Biochemist: What are we starting from?

Structural biologist: A 91-residue minibinder against a DUF7344 domain-containing protein from Halomicrobium.

Biochemist: The target sequence is: MGNDCQDEGSGREDPADDERSGQAERPDAPPTPSVAFGLLADKRPRFLLYVLHERGGTMTLDELAPHLAVVANDTTSERLTAETEERVRARLYHADVPKLAECGLVTYDSDSGAVTLTDAGDGLEPYLEFARERERDDVDAFLRRCRRDQEE

The starting binder is: SEEEEEEEEGPSGPIKVTMDEALAAVLAIFIRSLADKYDAEVTITFPPLDDDDVLMTIIVSSDDADDQKELKKKMIKMIKEFQKLVKKVEN

Structure prediction before any mutation:
């Protein structure tokens, strides 16, 4: 089990420069088009960017993981196990967030666990708007759930 | 010779669009989502052209010919909107 790392492995040994990924990586740096667009093909990165954009740009990994686990596993909050949530949190920390940061779309603060949307990611924002319009029902339900959980 | 193909070039035949491979992958997600709303099956292939460009080829399969035609028109509209976005962003 746990053989789900094979082809996502472009991130396995590449994060050898964790300092680069773990800090506010050059938000000035232009995104790498092919890598950045490839991230948009995956649901978890898309929905992470949706919620960051909606929330004014900053959320912690602990806040993000349960909501993204619901979306990524086609489940409900009530059926989400702690094991599944931890697996998604680990994936966000080791793969999704570092790749988004490398593309200049977010920054990550390892002390607080905060993931912050950057202005330098504007190059992908139009594609996010295109994507959001095409999956509007799922995104609206996701964002509404995120708002309720935070505002209560 | 191939008059029939010209007669059905638009919404009747396979949909073909050239674009970057990564962008095609993104667009394909939304093409499949649209097909699901029509309960239609779609086959999408990505024959390579140059470097990172592909000739994204979309074949719609549905038992309902009217739904198939309508879905193809919506897919073509979505593709054109996406292409305009790409041009605007890529300059």
């Amino acid at each position: 089990m746990g053989n789900d790392c094979q082809d996502e492995g472009s991130g396995r040994e590449d994060p050898a420069d964790d300092e680069r990924s773990g800090q506010a990586e050059r938000p000035d740096a232009p995104p790498t088009p092919s890598v950045a667009f490839g991230l948009l093909a995956d649901k978890r990165p898309r929905f992470l960017l949706y919620v960051l954009h909606e929330r004014g740009g900053t959320m912690t990994l602990d806040e993000l993981a349960p909501h993204l686990a619901v979306v990524a596993n086609d489940t409900t909050s009530e059926r989400l196990t702690a094991e599944t949530e931890e697996r998604v949190r680990a994936r966000l920390y080791h793969a999704d967030v570092p790749k988004l940061a490398e593309c200049g779309l977010v920054t990550y603060d390892s002390d607080s666990g905060a993931v912050t949307l950057t202005d330098a990611g504007d190059g992908l924002e139009p594609y996010l708007e295109f994507a959001r319009e095409r999956e509007r029902d799922d995104v609206d339900a996701f964002l509404r759930r995120c708002r309720r959980d935070q505002e209560e | 010779s191939e008059e029939e193909e010209e007669e059905e070039e638009g919404p009747s035949g396979p949909i073909k669009v050239t674009m970057d491979e990564a962008l095609a992958a993104v667009l394909a997600i939304f093409i499949r989502s649209l097909a699901d709303k029509y309960d239609a099956e779609v086959t999408i292939t990505f024959p390579p052209l140059d470097d990172d460009d592909v000739l994204m080829t979309i074949i719609v399969s549905s038992d309902d010919a009217d739904d198939q035609k309508e879905l193809k028109k919506k897919m073509i509209k979505m593709i054109k909107e996406f292409q305009k976005l790409v041009k605007k962003v890529e300059n």

How does it sit?

Structural biologist: Two binder helices lie against a helical patch. In the first, Ala22, Leu23, Val26, Ile29 and Phe30 cover a surface that includes the target's Phe37, Ala41 and Ala131. In the second, Met78, Phe82, Leu85 and Val89 line up along target Tyr127 and Phe130, while Glu81 forms a salt bridge with target Arg134. These structures and binding effects are all predictions, and experiments might disagree. Each trial modifies the best design so far, the template.

Biochemist: The first trial makes Phe30→Lys and Val89→Met in the binder. What do those residues touch?

Structural biologist: Phe30 rests on target Arg46, Ala131 and Arg134, and Val89 on Tyr127. The pair is predicted to impair binding, and no reliable pose emerges. Lysine may be unwelcome between two arginines.

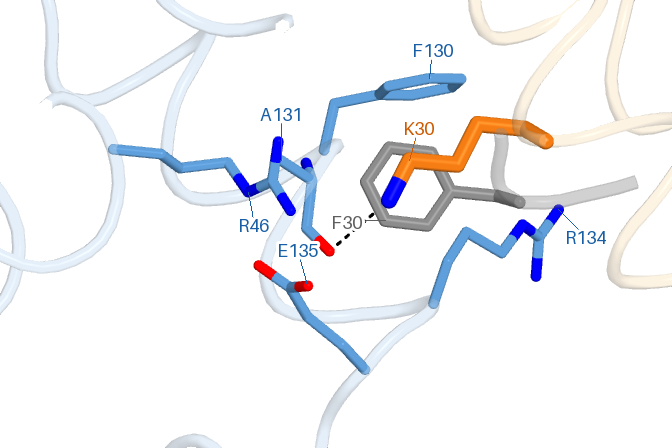
Phe30→Lys near target Arg46, Ala131 and Arg134, with the old side chain gray, the new one orange and target residues blue. Each close-up shows one of several predicted models, with close polar atoms joined by dashes; the discussion ignores those that don't recur across predictions.

Biochemist: What about Leu23→Glu with Met78→Ile?

Structural biologist: Leu23 contacts target Phe37, and Met78 meets Phe130 and Arg134. This trial is computed to be unfavorable, leaving the placement uncertain. A carboxylate probably makes a poor neighbor for the Phe37 ring.

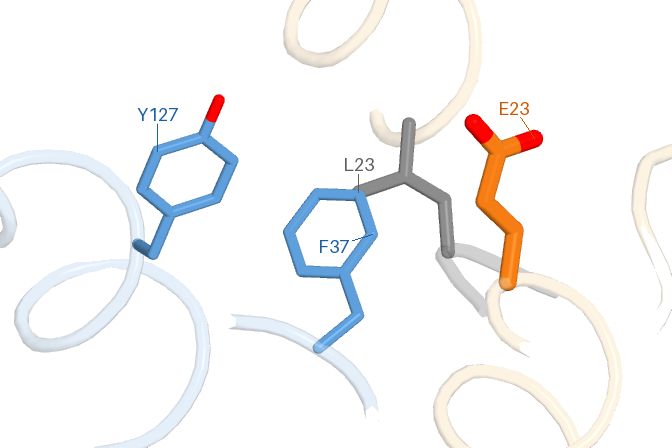
Leu23→Glu beside target Phe37 and Tyr127.

Biochemist: And Leu85→Trp with Val86→Met?

Structural biologist: Leu85 nestles against target Pro126, Tyr127 and Phe130, while Val86 grazes Tyr127. Together the substitutions are predicted to diminish binding. There is no dependable pose, but two larger neighbors could crowd this spot.

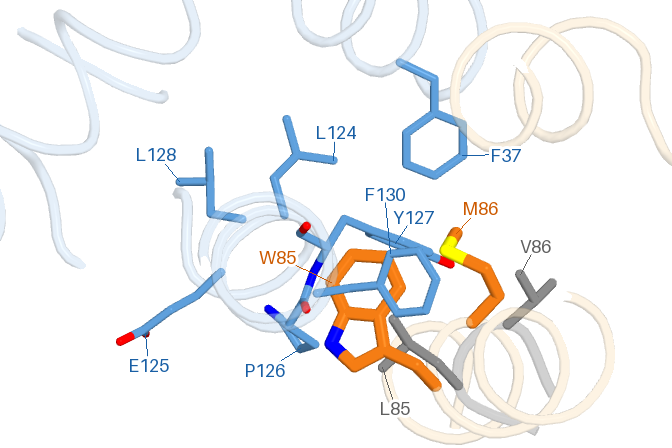
Leu85→Trp and Val86→Met laid onto the template's pose, near target Pro126, Tyr127 and Phe130.

Biochemist: How do Phe30→Leu, Thr43→Ser and Val89→His fare?

Structural biologist: Phe30 lies by the target's arginines and Val89 on its Tyr127; Thr43, in a strand, has no lasting contact. The combination is predicted to be deleterious, with no trustworthy pose. Leucine may not replace the broad ring, though both trials altering Phe30 also alter Val89.

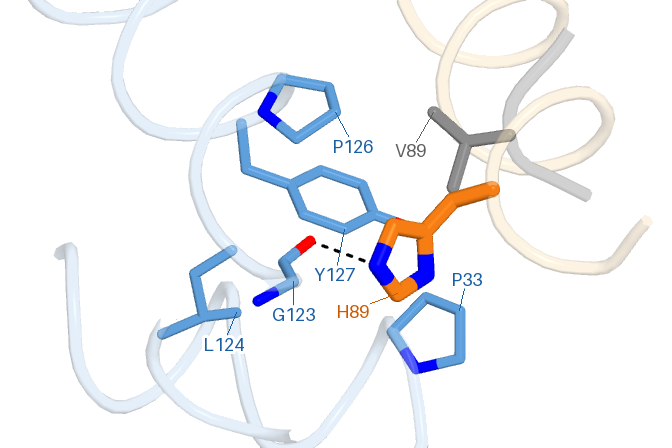
Val89→His near target Pro126 and Tyr127.

Biochemist: What happens with Phe82→Tyr and Glu90→Arg?

Structural biologist: Phe82 leans on target Phe130, and Glu90 has no regular partner. The change is predicted to impair binding, and the docking becomes doubtful. Perhaps the added hydroxyl is buried without a hydrogen bond. The starting design remains the template.

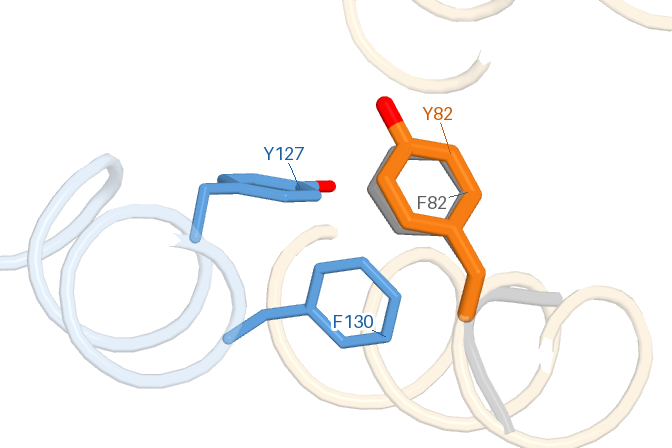
Phe82→Tyr laid onto the template's pose, beside target Tyr127 and Phe130.

Biochemist: What of Val26→Phe with Ser33→Lys?

Structural biologist: Val26 touches target Phe37 and Ala41, and Ser33 brushes Arg134. This pair is predicted to boost binding greatly and becomes the template. The pose shifts, and Phe26 reaches target Phe37, Leu40, Tyr127 and Ala131, while Lys33 only skims Arg134 and Glu135. The ring likely fills a hydrophobic hollow that valine cannot span.

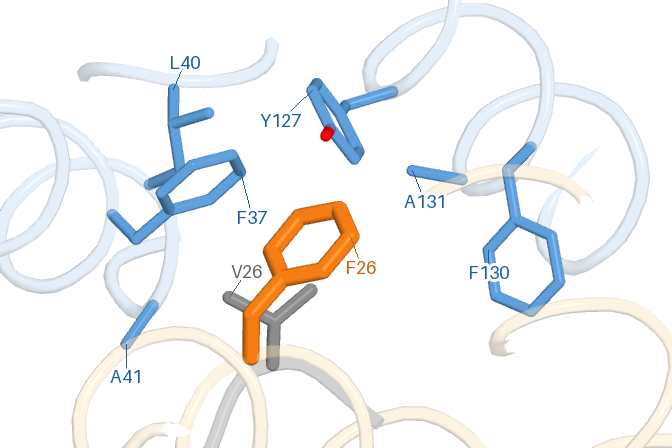
Val26→Phe among target Phe37, Leu40, Tyr127 and Ala131.

Biochemist: From there, what do Ile29→Gln and Lys33→Gly do?

Structural biologist: Ile29 sits on target Ala41, and Lys33 has those light contacts with Arg134 and Glu135. The trial is predicted to be neutral, so the template stays. Gln29 still meets Ala41, while Gly33 has no steady contact. Lysine seems dispensable, which points to Phe26 as the source of the earlier gain.

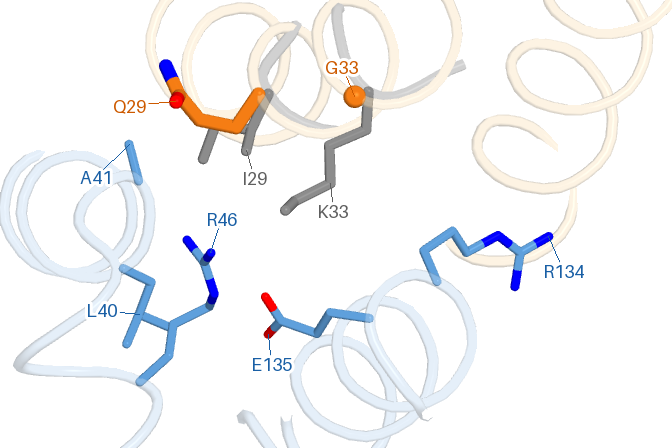
Ile29→Gln and Lys33→Gly near target Ala41, Arg134 and Glu135.

Biochemist: And Ala22→Glu with Ile29→Gly?

Structural biologist: Ala22 contacts target Ser34 and Phe37, and Ile29 contacts Ala41. Binding is predicted to be essentially unchanged, and neither is kept. Glu22 retains Ser34 and hydrogen-bonds to the backbone of target Gly38; Gly29 loses Ala41. Either the effects cancel or both positions are forgiving.

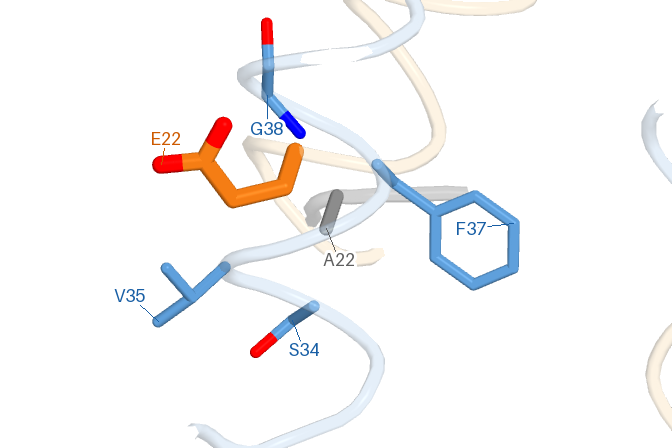
Ala22→Glu beside target Ser34, Phe37 and Gly38.

Biochemist: How about Phe26→Tyr with Ile29→Arg?

Structural biologist: Phe26 occupies the hollow around target Leu40, with Ile29 on Ala41. The result is computed to be neutral, and the template stands. Tyr26 touches target Leu40 and Tyr127, and the two new residues hydrogen-bond to the backbones of Tyr127 and Ala41, respectively. Those bonds may just offset the ring's lost contacts with Phe37 and Ala131.

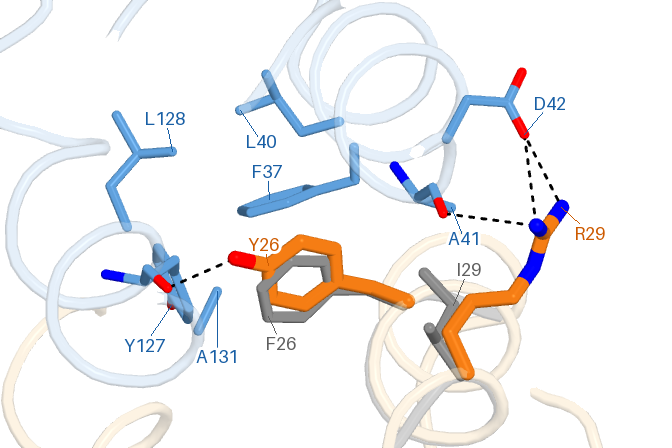
Phe26→Tyr and Ile29→Arg near target Leu40, Ala41 and Tyr127.

Biochemist: What comes of Leu23→Arg and Lys33→Trp?

Structural biologist: Leu23 lies on target Phe37, and Lys33 grazes Arg134 and Glu135. The pair is predicted to diminish binding and is dropped. Yet Arg23 packs against target Pro33 and Phe37, and Trp33 against Arg134 and Glu135. The contacts alone don't explain it, though charge at position 23 may again be costly.

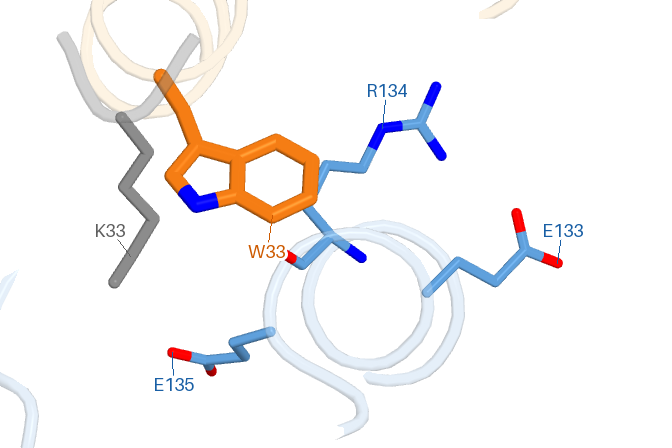
Lys33→Trp beside target Arg134 and Glu135.

Biochemist: And Thr18→Pro with Leu23→Met?

Structural biologist: Thr18, in a strand, has no stable target contact, while Leu23 meets Phe37. This trial is predicted to improve binding, giving a new template. Met23 spans target Pro33 and Phe37, and binder Phe82 trades Tyr127 for Phe37. A flexible, uncharged chain plausibly fits better, although Pro18, still without a partner, could help indirectly.

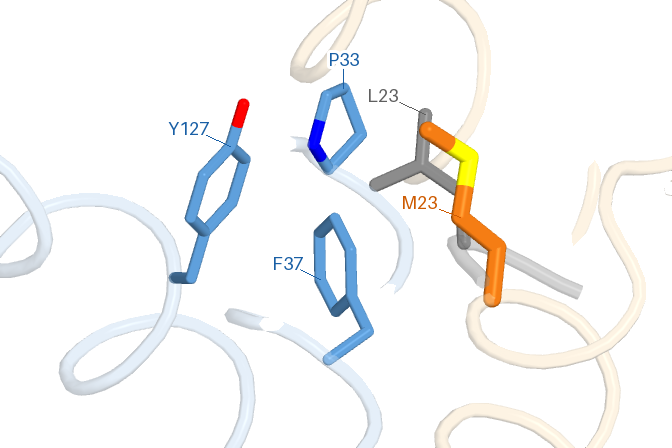
Leu23→Met near target Pro33, Phe37 and Tyr127.

Biochemist: What about Met23→Val and Phe30→Glu?

Structural biologist: Met23 covers target Pro33 and Phe37; Phe30 now touches Ala131, Arg134 and Glu135. The pair is predicted to be strongly deleterious, with no credible pose. Valine may be too short, and glutamate gives up the ring while bringing negative charge near target Glu135.

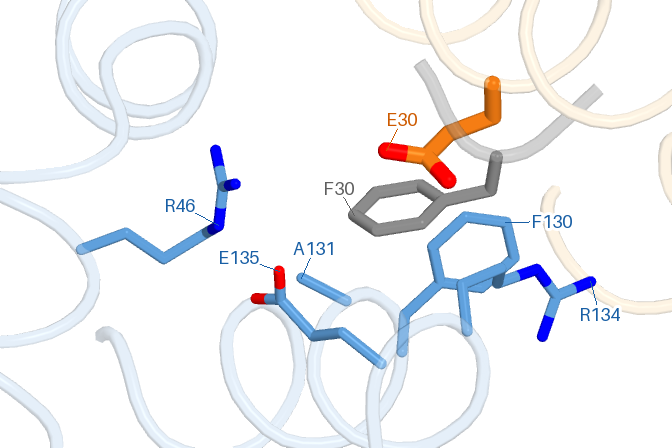
Phe30→Glu near target Ala131, Arg134 and Glu135.

Biochemist: And Met23→Leu with Phe26→Gly?

Structural biologist: Met23 has the same partners, and Phe26 contacts target Phe37, Leu40, Phe130 and Ala131. The trial is computed to be highly unfavorable. Leu23 touches target Pro33, Ser34 and Phe37, but Gly26 hardly reaches Phe37 and Ala41. Binder Phe30 picks up Phe37 as Ala22 loses it. Since leucine served in earlier templates, the emptied hollow is the likelier cause.

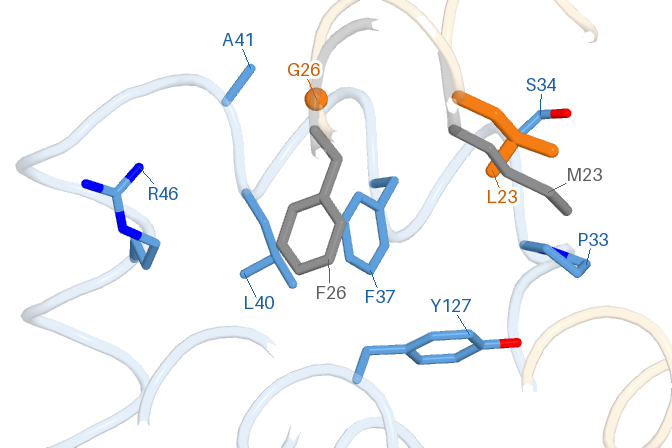
Phe26→Gly and Met23→Leu near target Pro33, Phe37, Leu40 and Ala41.

Biochemist: How do Leu27→Lys, Glu81→Ala and Phe82→Tyr turn out?

Structural biologist: Leu27 touches target Phe130, Glu81 pairs with Arg134, and Phe82 meets Phe37 and Phe130. They are predicted to impair binding severely, so the template holds. No convincing pose remains. The lost salt bridge, or new polar groups beside the target's rings, could be responsible.

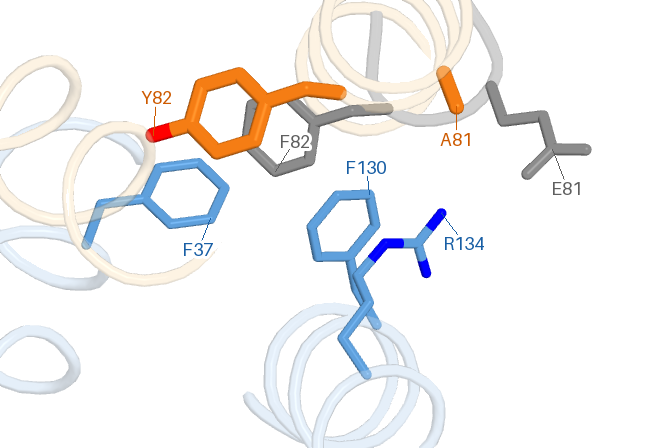
Phe82→Tyr and Glu81→Ala near target Phe37, Phe130 and Arg134.

Biochemist: What about Ile29→Val, Met78→Gly and Phe82→Leu?

Structural biologist: Ile29 rests on target Ala41, Met78 on Phe130 and Arg134, and Phe82 on Phe37 and Phe130. The set is predicted to be beneficial and becomes the template. Val29 and Leu82 keep those partners, while Gly78 only brushes its own. Binder Phe30 gains Arg46 and Glu81 gains Phe130, though Met23 loses Pro33, Leu85 loses Tyr127 and Val89 loses Pro126. Less bulk may let the helices settle, but no single substitution can be credited.

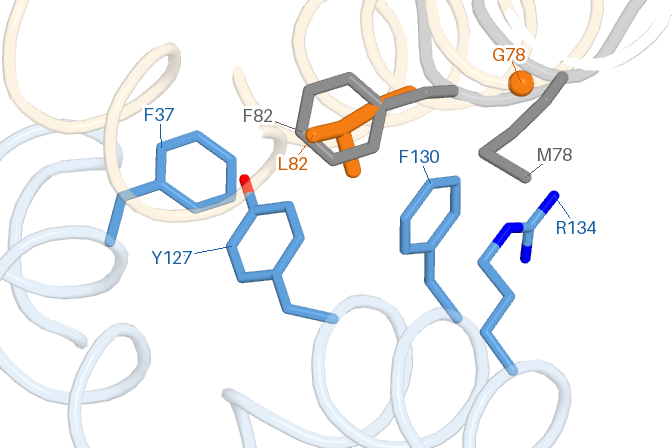
Phe82→Leu and Met78→Gly near target Phe37, Phe130 and Arg134.

Biochemist: And Glu81→Leu with Leu85→Phe?

Structural biologist: Glu81 touches target Phe130 and bridges to Arg134; Leu85 contacts Pro126 and Phe130. The pair is predicted to diminish binding sharply. The pose moves, and neither new residue holds a target contact. Losing the charge pair while enlarging position 85 may dislodge this helix.

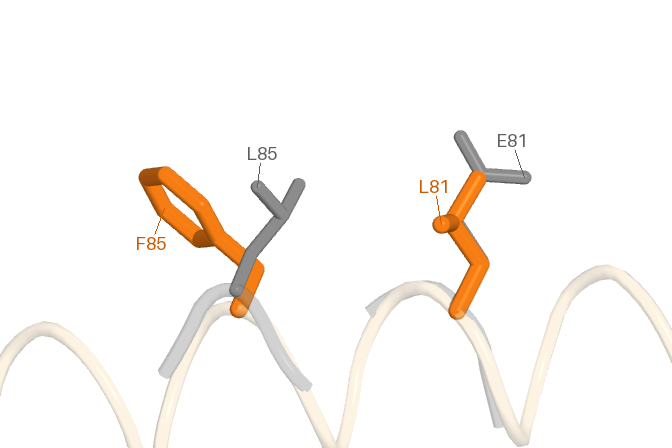
Leu85→Phe and Glu81→Leu, with the old binder laid onto the new pose and no target residue close enough to draw.

Biochemist: Which design is best overall?

Structural biologist: The template carrying Thr18→Pro, Leu23→Met, Val26→Phe, Ile29→Val, Ser33→Lys, Met78→Gly and Phe82→Leu. It is predicted to bind far better than the start, with a confidently modelled interface.

Its sequence is: SEEEEEEEEGPSGPIKVPMDEAMAAFLAVFIRKLADKYDAEVTITFPPLDDDDVLMTIIVSSDDADDQKELKKKMIKGIKELQKLVKKVEN

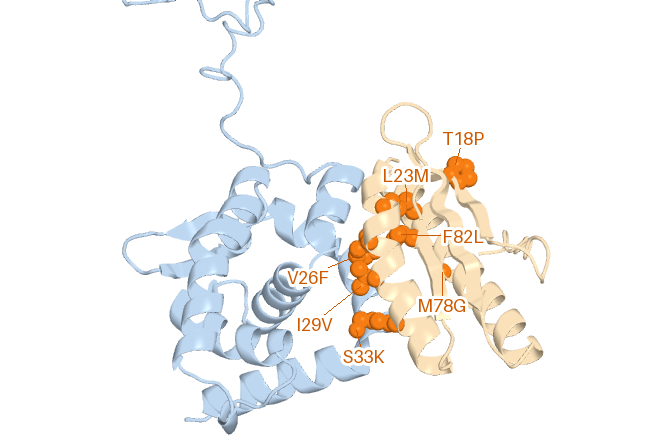
The final complex, with the target pale blue, the binder pale orange and side chains that differ from the start as orange spheres.

Biochemist: So what does this target want?

Structural biologist: The predictions favor hydrophobic cover for its Phe37, Leu40, Phe130 and Ala131. On the binder, that means an aromatic ring at 26, phenylalanine at 30, methionine at 23 and leucines at 27, 82 and 85. Around this core, Glu81 pairs with target Arg134, Lys33 with Asp138, and Asp20 hydrogen-bonds to Ser34, though the lysine appears optional. Positions 22 and 29 seem tolerant, and 78 can be small.

The predictions disfavor charge at 23, 27 or 30, losing the ring at 26 or 30, tyrosine at 82, large aromatics at 85 and removing Glu81. Since every trial combines substitutions, each warning is an inference.